Substitutions in a helical minibinder against an ECF sigma factor

A tyrosine, the first of an adjacent pair, stood out in the site on this target, the actinomycete RNA polymerase sigma-24 subunit (ECF subfamily). Around the pair lay a largely helical surface of nonpolar side chains and arginines.

Target sequence: MTSEVSQSFDQVVGSSERRLLRVALMLSGSAHTAEDLVQSVFARAHRRWSRIGALEHPEAYLRTMVVNEFLSWRRRLKNRELPTAELTETPTTEDIGARQAQRDAAWRLLATLPRRQRAVLVLRYYEDLPDDEIAAVLNCTASTVRSNAARGLASLRAELPADEEC

Starting binder, 66 residues: NDEEDFLEELKSLIKYYKSIYNELEEELEEEEDEEGREELEERLRHVKEKIKFLYILYYIFSRIFQ

Computed backbone of the complex, before any changes:
Amino acid sequence: MTSEVSQSFDQVVGSSERRLLRVALMLSGSAHTAEDLVQSVFARAHRRWSRIGALEHPEAYLRTMVVNEFLSWRRRLKNRELPTAELTETPTTEDIGARQAQRDAAWRLLATLPRRQRAVLVLRYYEDLPDDEIAAVLNCTASTVRSNAARGLASLRAELPADEEC
Amino acid sequence: NDEEDFLEELKSLIKYYKSIYNELEEELEEEEDEEGREELEERLRHVKEKIKFLYILYYIFSRIFQ
């Protein structure tokens, strides 16, 4: 028997990192924050890899860790400021401010959702998980998952331009 | 780059699920069993919601990335 734990970690990271970063990006709205979340999860998972790597679906376990790190990150750490301070420290141009305002406005469509609603939508529609599996990830009921999805979709539909059909 | 790849993934997913939606609509038109029709209608609703959310993601991240 080879030392499968070490190879399995590298293999799982190599095959899952990109997707985990995309999940973290959709939750946080920032590539930098997404990288921090995923790296924190990988560090913790590496220390416990003999257990995690033996699971039937270690990639799914890592995804659960990413989601829960995101949810707990805001609770344990103070909210990270949006980069409005960066706008005040760069050479002032109205073009730079207008583009940042446009990016902030676009992200606000998701950012105004409660974090659990955002997680429910990402898991349900991007990760294509059934509601009972989402409930297990979030430690809630399937009924709570359904109500959070309905409220989240309703909020997003109200903000979306009306002619975005396709 | 990873940003462009993500946007292309979202577009591909949207295209894929639109074709799934069309297939389900065709199945619904041929389905006469009431329980079968109800199941297909629920699947259609779910796929439509998925397409809308993926469009929202595309809208957001195309502007975040530029």

The binder's first helix lay against target R18, R22 and Y126, while its second ran from Y125 past L156 to W107 and L25. All structures and effects on binding described here were computed predictions, not measurements. Each step was made on the working design, the best so far, and compared with it.

1. R63E reversed a charge near the end of helix 2, where the arginine had rested against target A106. Were it adopted, the model predicted, the target would be held far more weakly. E63 found no lasting partner, and although binder E3 gained a salt bridge to target R103, contacts with target L25, L109 and W107 were lost. Arginine's long aliphatic stem may have helped seat this end of the helix.

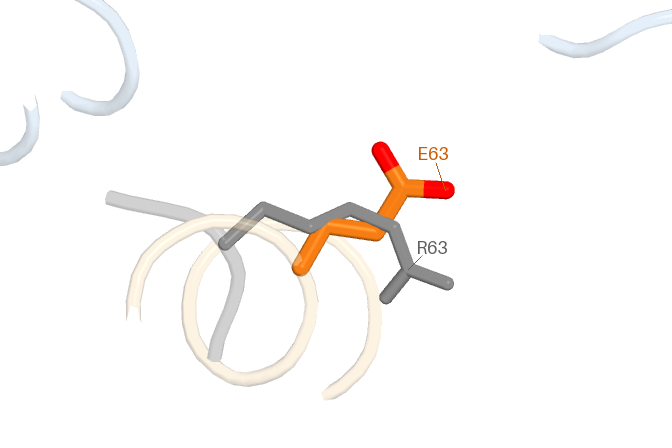
R63E, with the old binder laid onto the new pose, the old side chain gray and the new orange; target residues, blue in these close-ups, are too distant to appear. These views use one predicted model apiece and draw its polar contacts as dashes; some don't hold up in repeat predictions, and the text doesn't count them.

2. D5Y/E9D/K50E changed three charged residues. D5 had paired with target R18, E9 with R19 and R22 while hydrogen-bonding to Y126, and K50 with D128 while lying on Y125. Predicted binding was far looser. The binder took a different pose, with Y5 reaching target E165, D9 reaching Q102 and E50 reaching R103. Disrupting several charge pairs at once probably unseated it.

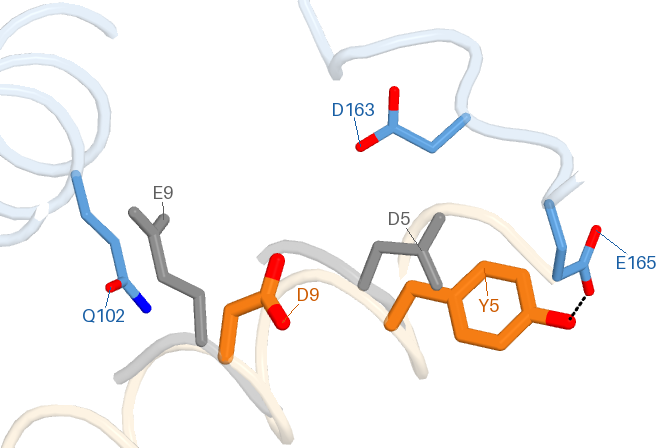
E9D and D5Y with target Q102, D163 and E165, the old binder laid onto the new pose.

3. E9R/I56L/F61H altered the glutamate beside target R19 and R22, the isoleucine on L156 and L160, and the phenylalanine on L25 and M26. In sum, this was a large predicted setback, and the binder could not be placed reliably. An arginine facing arginines was an obvious suspect, though either of the other substitutions could have contributed.

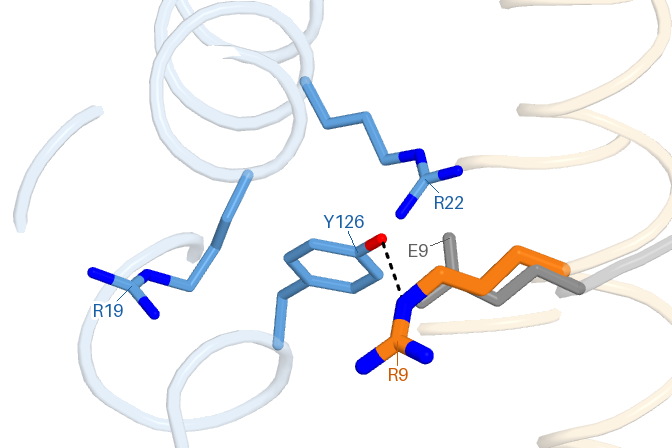
E9R with target R19, R22 and Y126.

4. I60V removed a methyl group from a helix 2 residue nestled among target A106, W107, L109 and L110. With it, the modelled complex seemed more tightly bound, and this became the working design. Valine touched the same residues, so the contacts alone did not explain the gain; perhaps the smaller branched side chain fitted more comfortably.

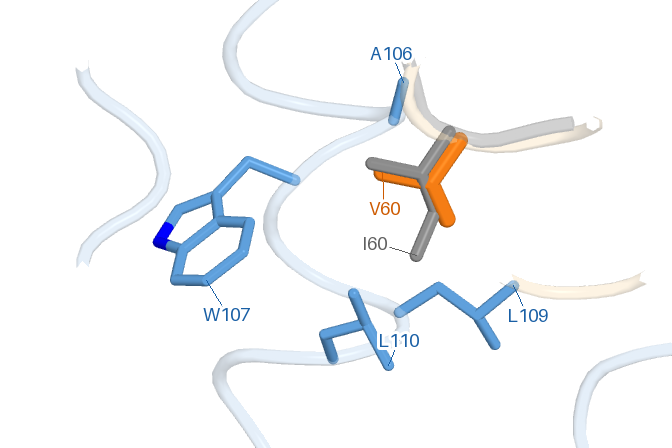
I60V with target A106, W107, L109 and L110.

5. D5Q/F53W/L54A neutralized the partner of target R18, enlarged the ring lying among L121, V122, Y125 and L156, and shortened a leucine that grazed Y125 and Y126. Adopting these was expected to weaken the hold greatly. No dependable pose emerged. Tryptophan may have been too bulky for that pocket, but it was not tested alone.

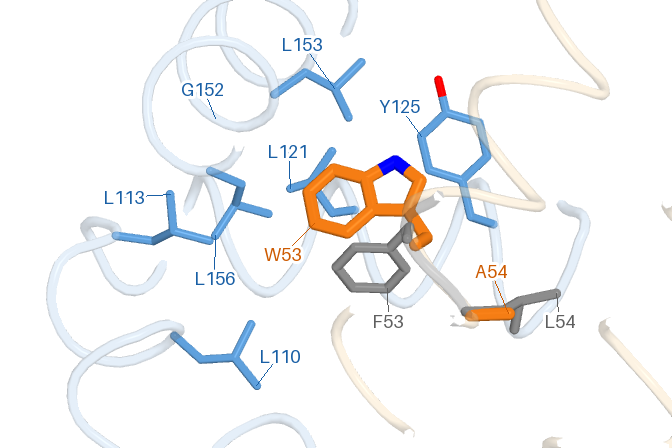
F53W and L54A, the variant laid onto the earlier pose, with target L110, L113, L121, Y125, G152, L153 and L156.

6. V60A further trimmed the side chain facing target A106, W107, L109 and L110. This binder was predicted to bind more loosely. Alanine no longer reached L109, binder Y59 shifted from L109 toward Q102 and R103, and the distant salt bridge from D5 to target R18 disappeared. The pocket apparently suited an intermediate size, which alanine underfilled.

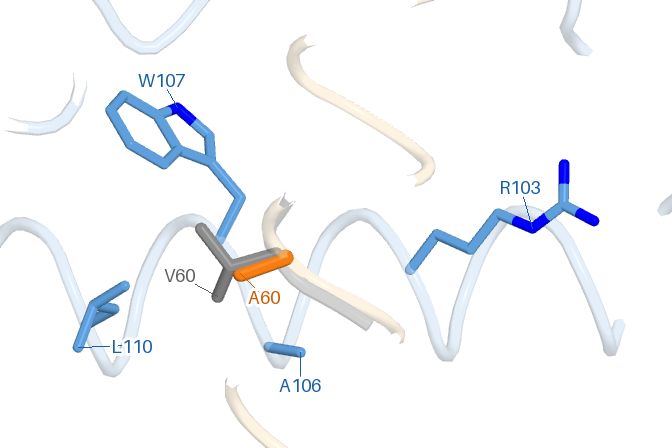
V60A with target R103, A106, W107 and L110, the old binder laid onto the new pose.

7. K18Y replaced a helix 1 lysine that had touched target E165 and hydrogen-bonded to its backbone. The computed result was neutral, and the substitution was not kept. The tyrosine made no persistent contact, suggesting that this link to the target's C-terminal tail was worth little.

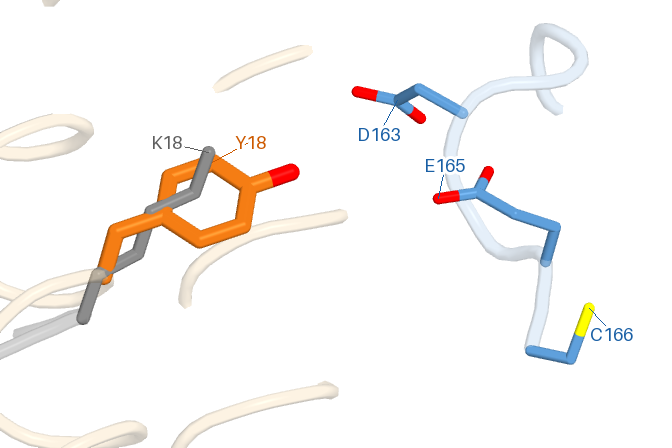
K18Y with target D163, E165 and C166.

8. D2E/E9I/Y59N changed an aspartate that brushed target R22, the glutamate engaging R19, R22 and Y126, and the tyrosine on L109. With these, the predicted complex seemed much more loosely bound. The binder's position became uncertain. Isoleucine cannot form salt bridges and asparagine offers little nonpolar surface, so either might have been responsible.

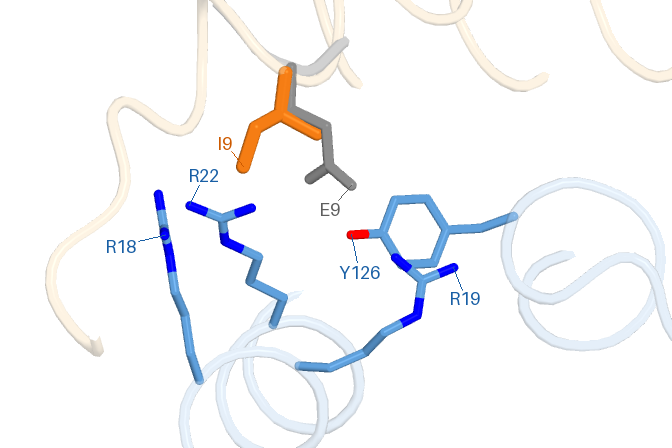
E9I, the variant laid onto the earlier pose, with target R18, R19, R22 and Y126.

9. K48F replaced a helix 2 lysine that had formed a salt bridge with target E165. The target was predicted to be held about equally tightly, so the lysine stayed. F48 settled on nothing, while binder E49 traded its hydrogen bond to target Y125 for a salt bridge to R157. Again, a contact with the tail looked dispensable.

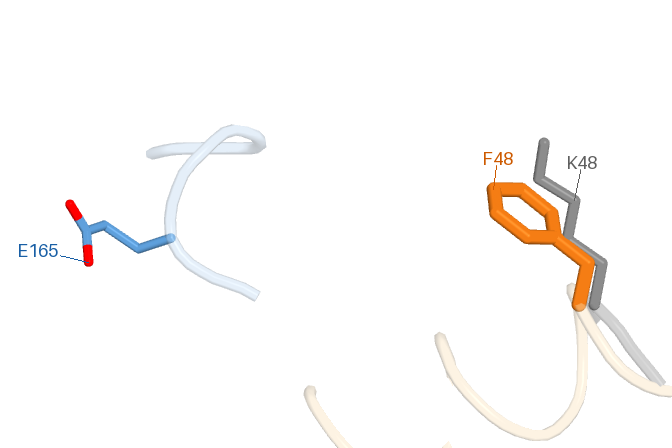
K48F with target E165.

10. F6L/F61M/I64Q changed F6, which had spanned target R22, L25, M26 and Y126, along with F61 on L25 and M26, and I64 on W107. Modelled binding was far looser. M61 preserved its contacts, but L6 retained only R22, and Q64 left W107 to hydrogen-bond with the backbone of target G29. Lost nonpolar packing at positions 6 and 64 was a plausible cause.

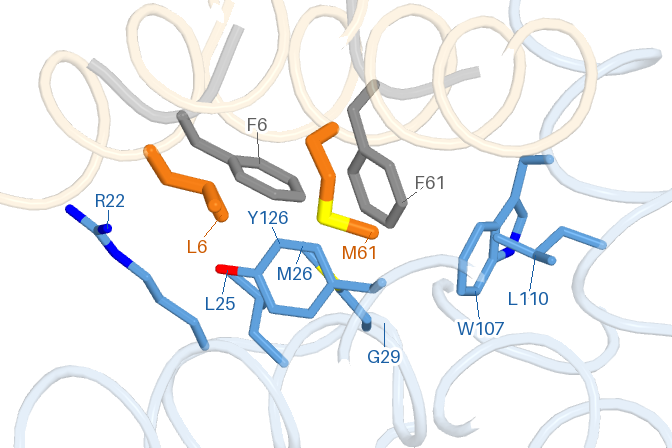
F6L and F61M with target R22, L25, M26, G29, W107, L110 and Y126.

11. L13F/Y55L/F61A altered a leucine just within reach of target Y126, a tyrosine on E164, and the phenylalanine on L25 and M26. The combination was a predicted setback. F13 now rested on Y126, but L55 only skimmed the tail, A61 hardly reached M26, and the binder lost contact with target L109 and R124. The new aromatic contact may not have repaid the ring removed at 61.

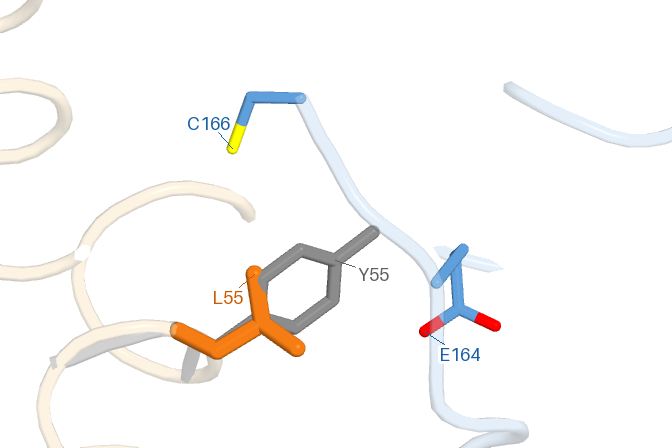
Y55L with target E164 and C166, the old binder laid onto the new pose.

12. F6Y added a hydroxyl to the helix 1 ring lying on target R22, L25, M26 and Y126. With this alone, the computed complex seemed far more loosely bound. Tyrosine kept R22 and L25 but lost M26 and Y126. The polar tip was probably hard to bury there and displaced the ring.

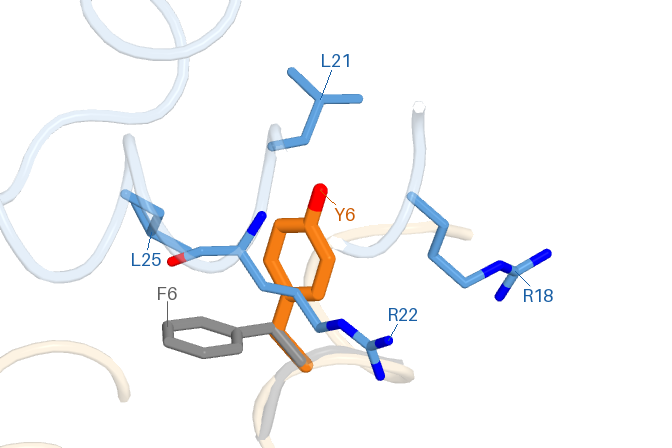
F6Y with target R18, L21, R22 and L25, the old binder laid onto the new pose.

13. Y59A removed the helix 2 ring that had leaned on target L109. Its adoption was predicted to weaken the hold. Alanine made no stable contact and the other contacts were unchanged, so the ring's cover over this leucine probably contributed directly.

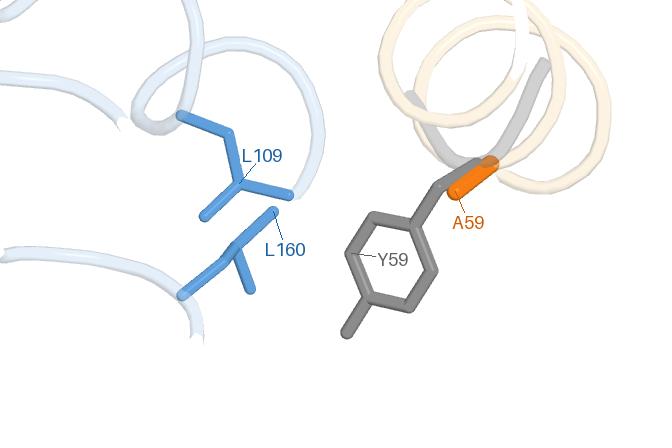
Y59A with target L109 and L160.

14. F6L/E9L/Y55K changed the ring at target L25 and M26, the glutamate engaging R19, R22 and Y126, and the tyrosine on E164. This binder was expected to bind far more loosely. L6 reached R22 and M26 but missed L25 and Y126, L9 formed no polar bonds, and K55 only brushed the tail. Helix 1 had seemingly lost both packing and charge complementarity.

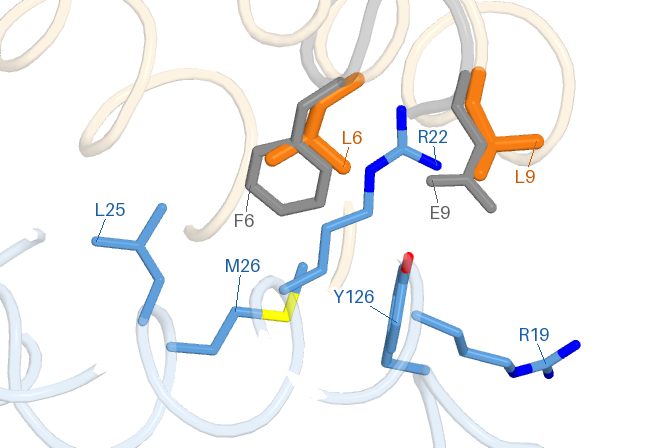
F6L and E9L with target R19, R22, L25, M26 and Y126.

15. E49Q neutralized a helix 2 glutamate that had hydrogen-bonded to target Y125 and lain against Y125 and L153. The prediction amounted to a neutral change, and it was not carried forward. Glutamine reproduced those interactions, suggesting that the charge itself was unnecessary.

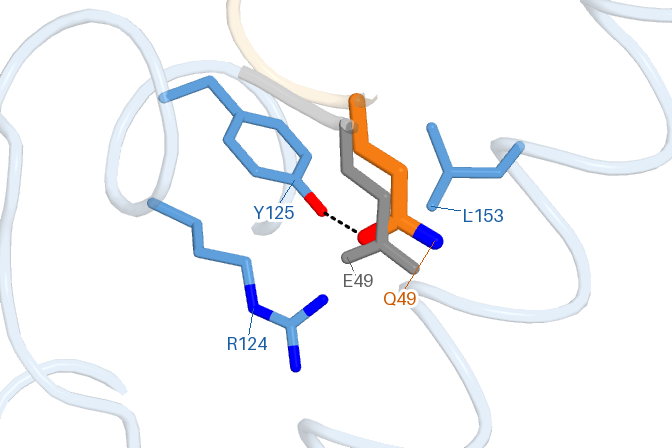
E49Q with target R124, Y125 and L153.

16. E29K reversed the charge of a helix 1 residue with no regular partner on the target. With it, the modelled complex seemed just as tightly bound, and the working design stood. The lysine also stayed clear of the target, as would be expected away from the interface.

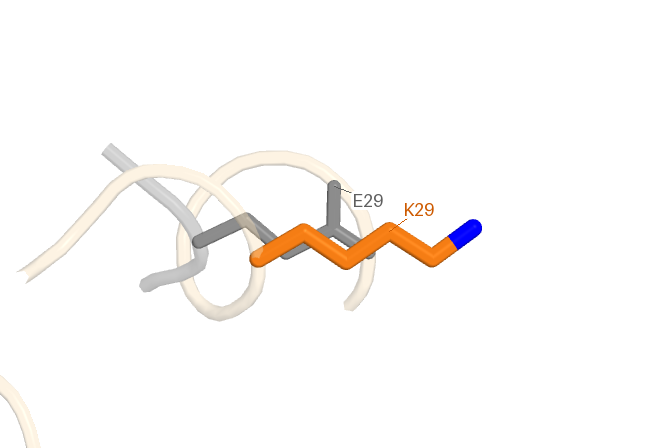
E29K, with no target residue near enough to draw.

17. L57I changed the branching of a helix 2 side chain resting on target M26. The predicted hold was about the same, and leucine was retained. Isoleucine kept M26 and added L110, while binder F61 reached target G29. Either aliphatic shape evidently sufficed, and extra contacts did not guarantee a gain.

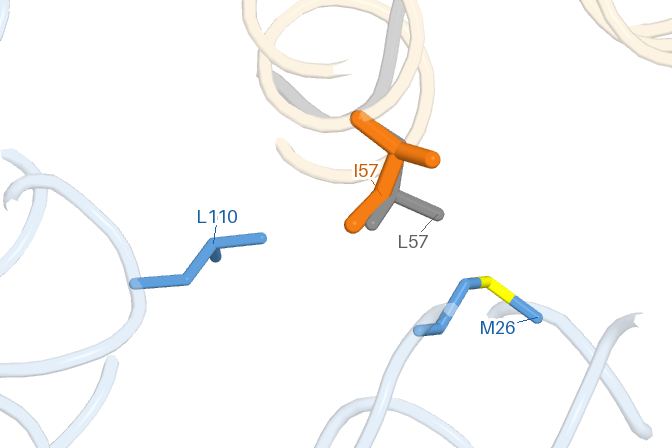
L57I with target M26 and L110.

18. E49D/K50Q/Y55K changed the glutamate on target Y125 and L153, the lysine on Y125 that paired with D128, and the tyrosine on E164. Predicted binding was tighter, and this became the working design. D49 kept its packing but lost the hydrogen bond to Y125. Q50 hydrogen-bonded to both D128 and the Y125 backbone, K55 grazed E165, and binder L54 settled onto target Y126. Closer seating on the tyrosine pair may explain the gain, though no single substitution could be credited.

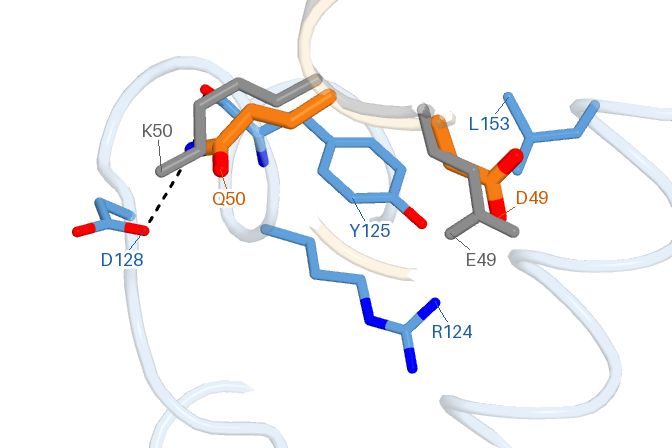
E49D and K50Q with target R124, Y125, D128 and L153.

19. F6M put a flexible chain in place of the ring on target R22, L25, M26 and Y126. Overall the computed effect was neutral, and phenylalanine stayed. Methionine gave up Y126 but, unlike leucine or tyrosine in the earlier backgrounds, touched both L25 and M26. Covering that pair may matter more than aromaticity.

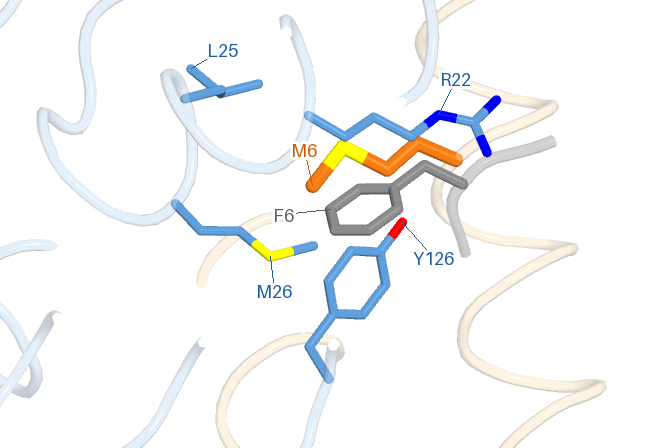
F6M with target R22, L25, M26 and Y126.

The best design came from step 18 and carried E49D/K50Q/Y55K/I60V. It had a confidently modelled interface and was predicted to bind more tightly than the starting binder.

Final sequence: NDEEDFLEELKSLIKYYKSIYNELEEELEEEEDEEGREELEERLRHVKDQIKFLKILYYVFSRIFQ

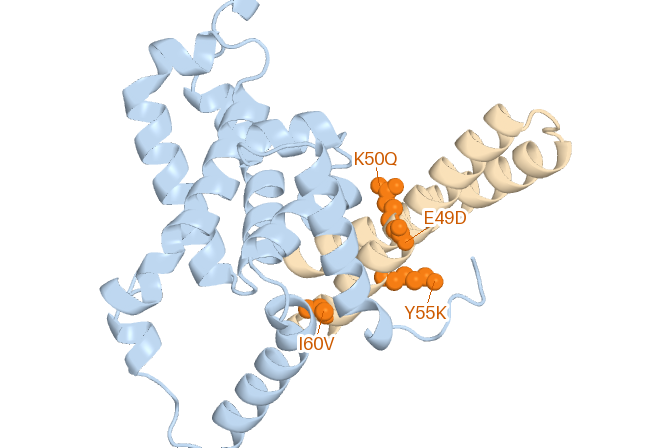
The final complex, with the target pale blue, the binder pale orange and the side chains that differ from the start as orange spheres.

The predictions favored a nonpolar core: phenylalanine or methionine at binder position 6 over target L25 and M26, valine at 60 beside W107, leucine or isoleucine at 57, and a large side chain such as tyrosine at 59 on L109. Binder F53, I56, F61 and I64 completed that core, although they were only changed in combinations.

Around it, the predictions favored arginine at 63 and, on combined substitutions alone, acidic D5 and E9 facing target R18 and R22, and D49 and Q50 against Y125, accompanied by K55. Binder positions 18, 29 and 48 tolerated change. The clearest things to avoid were a hydroxyl at 6, alanine at 59 or 60, and glutamate at 63.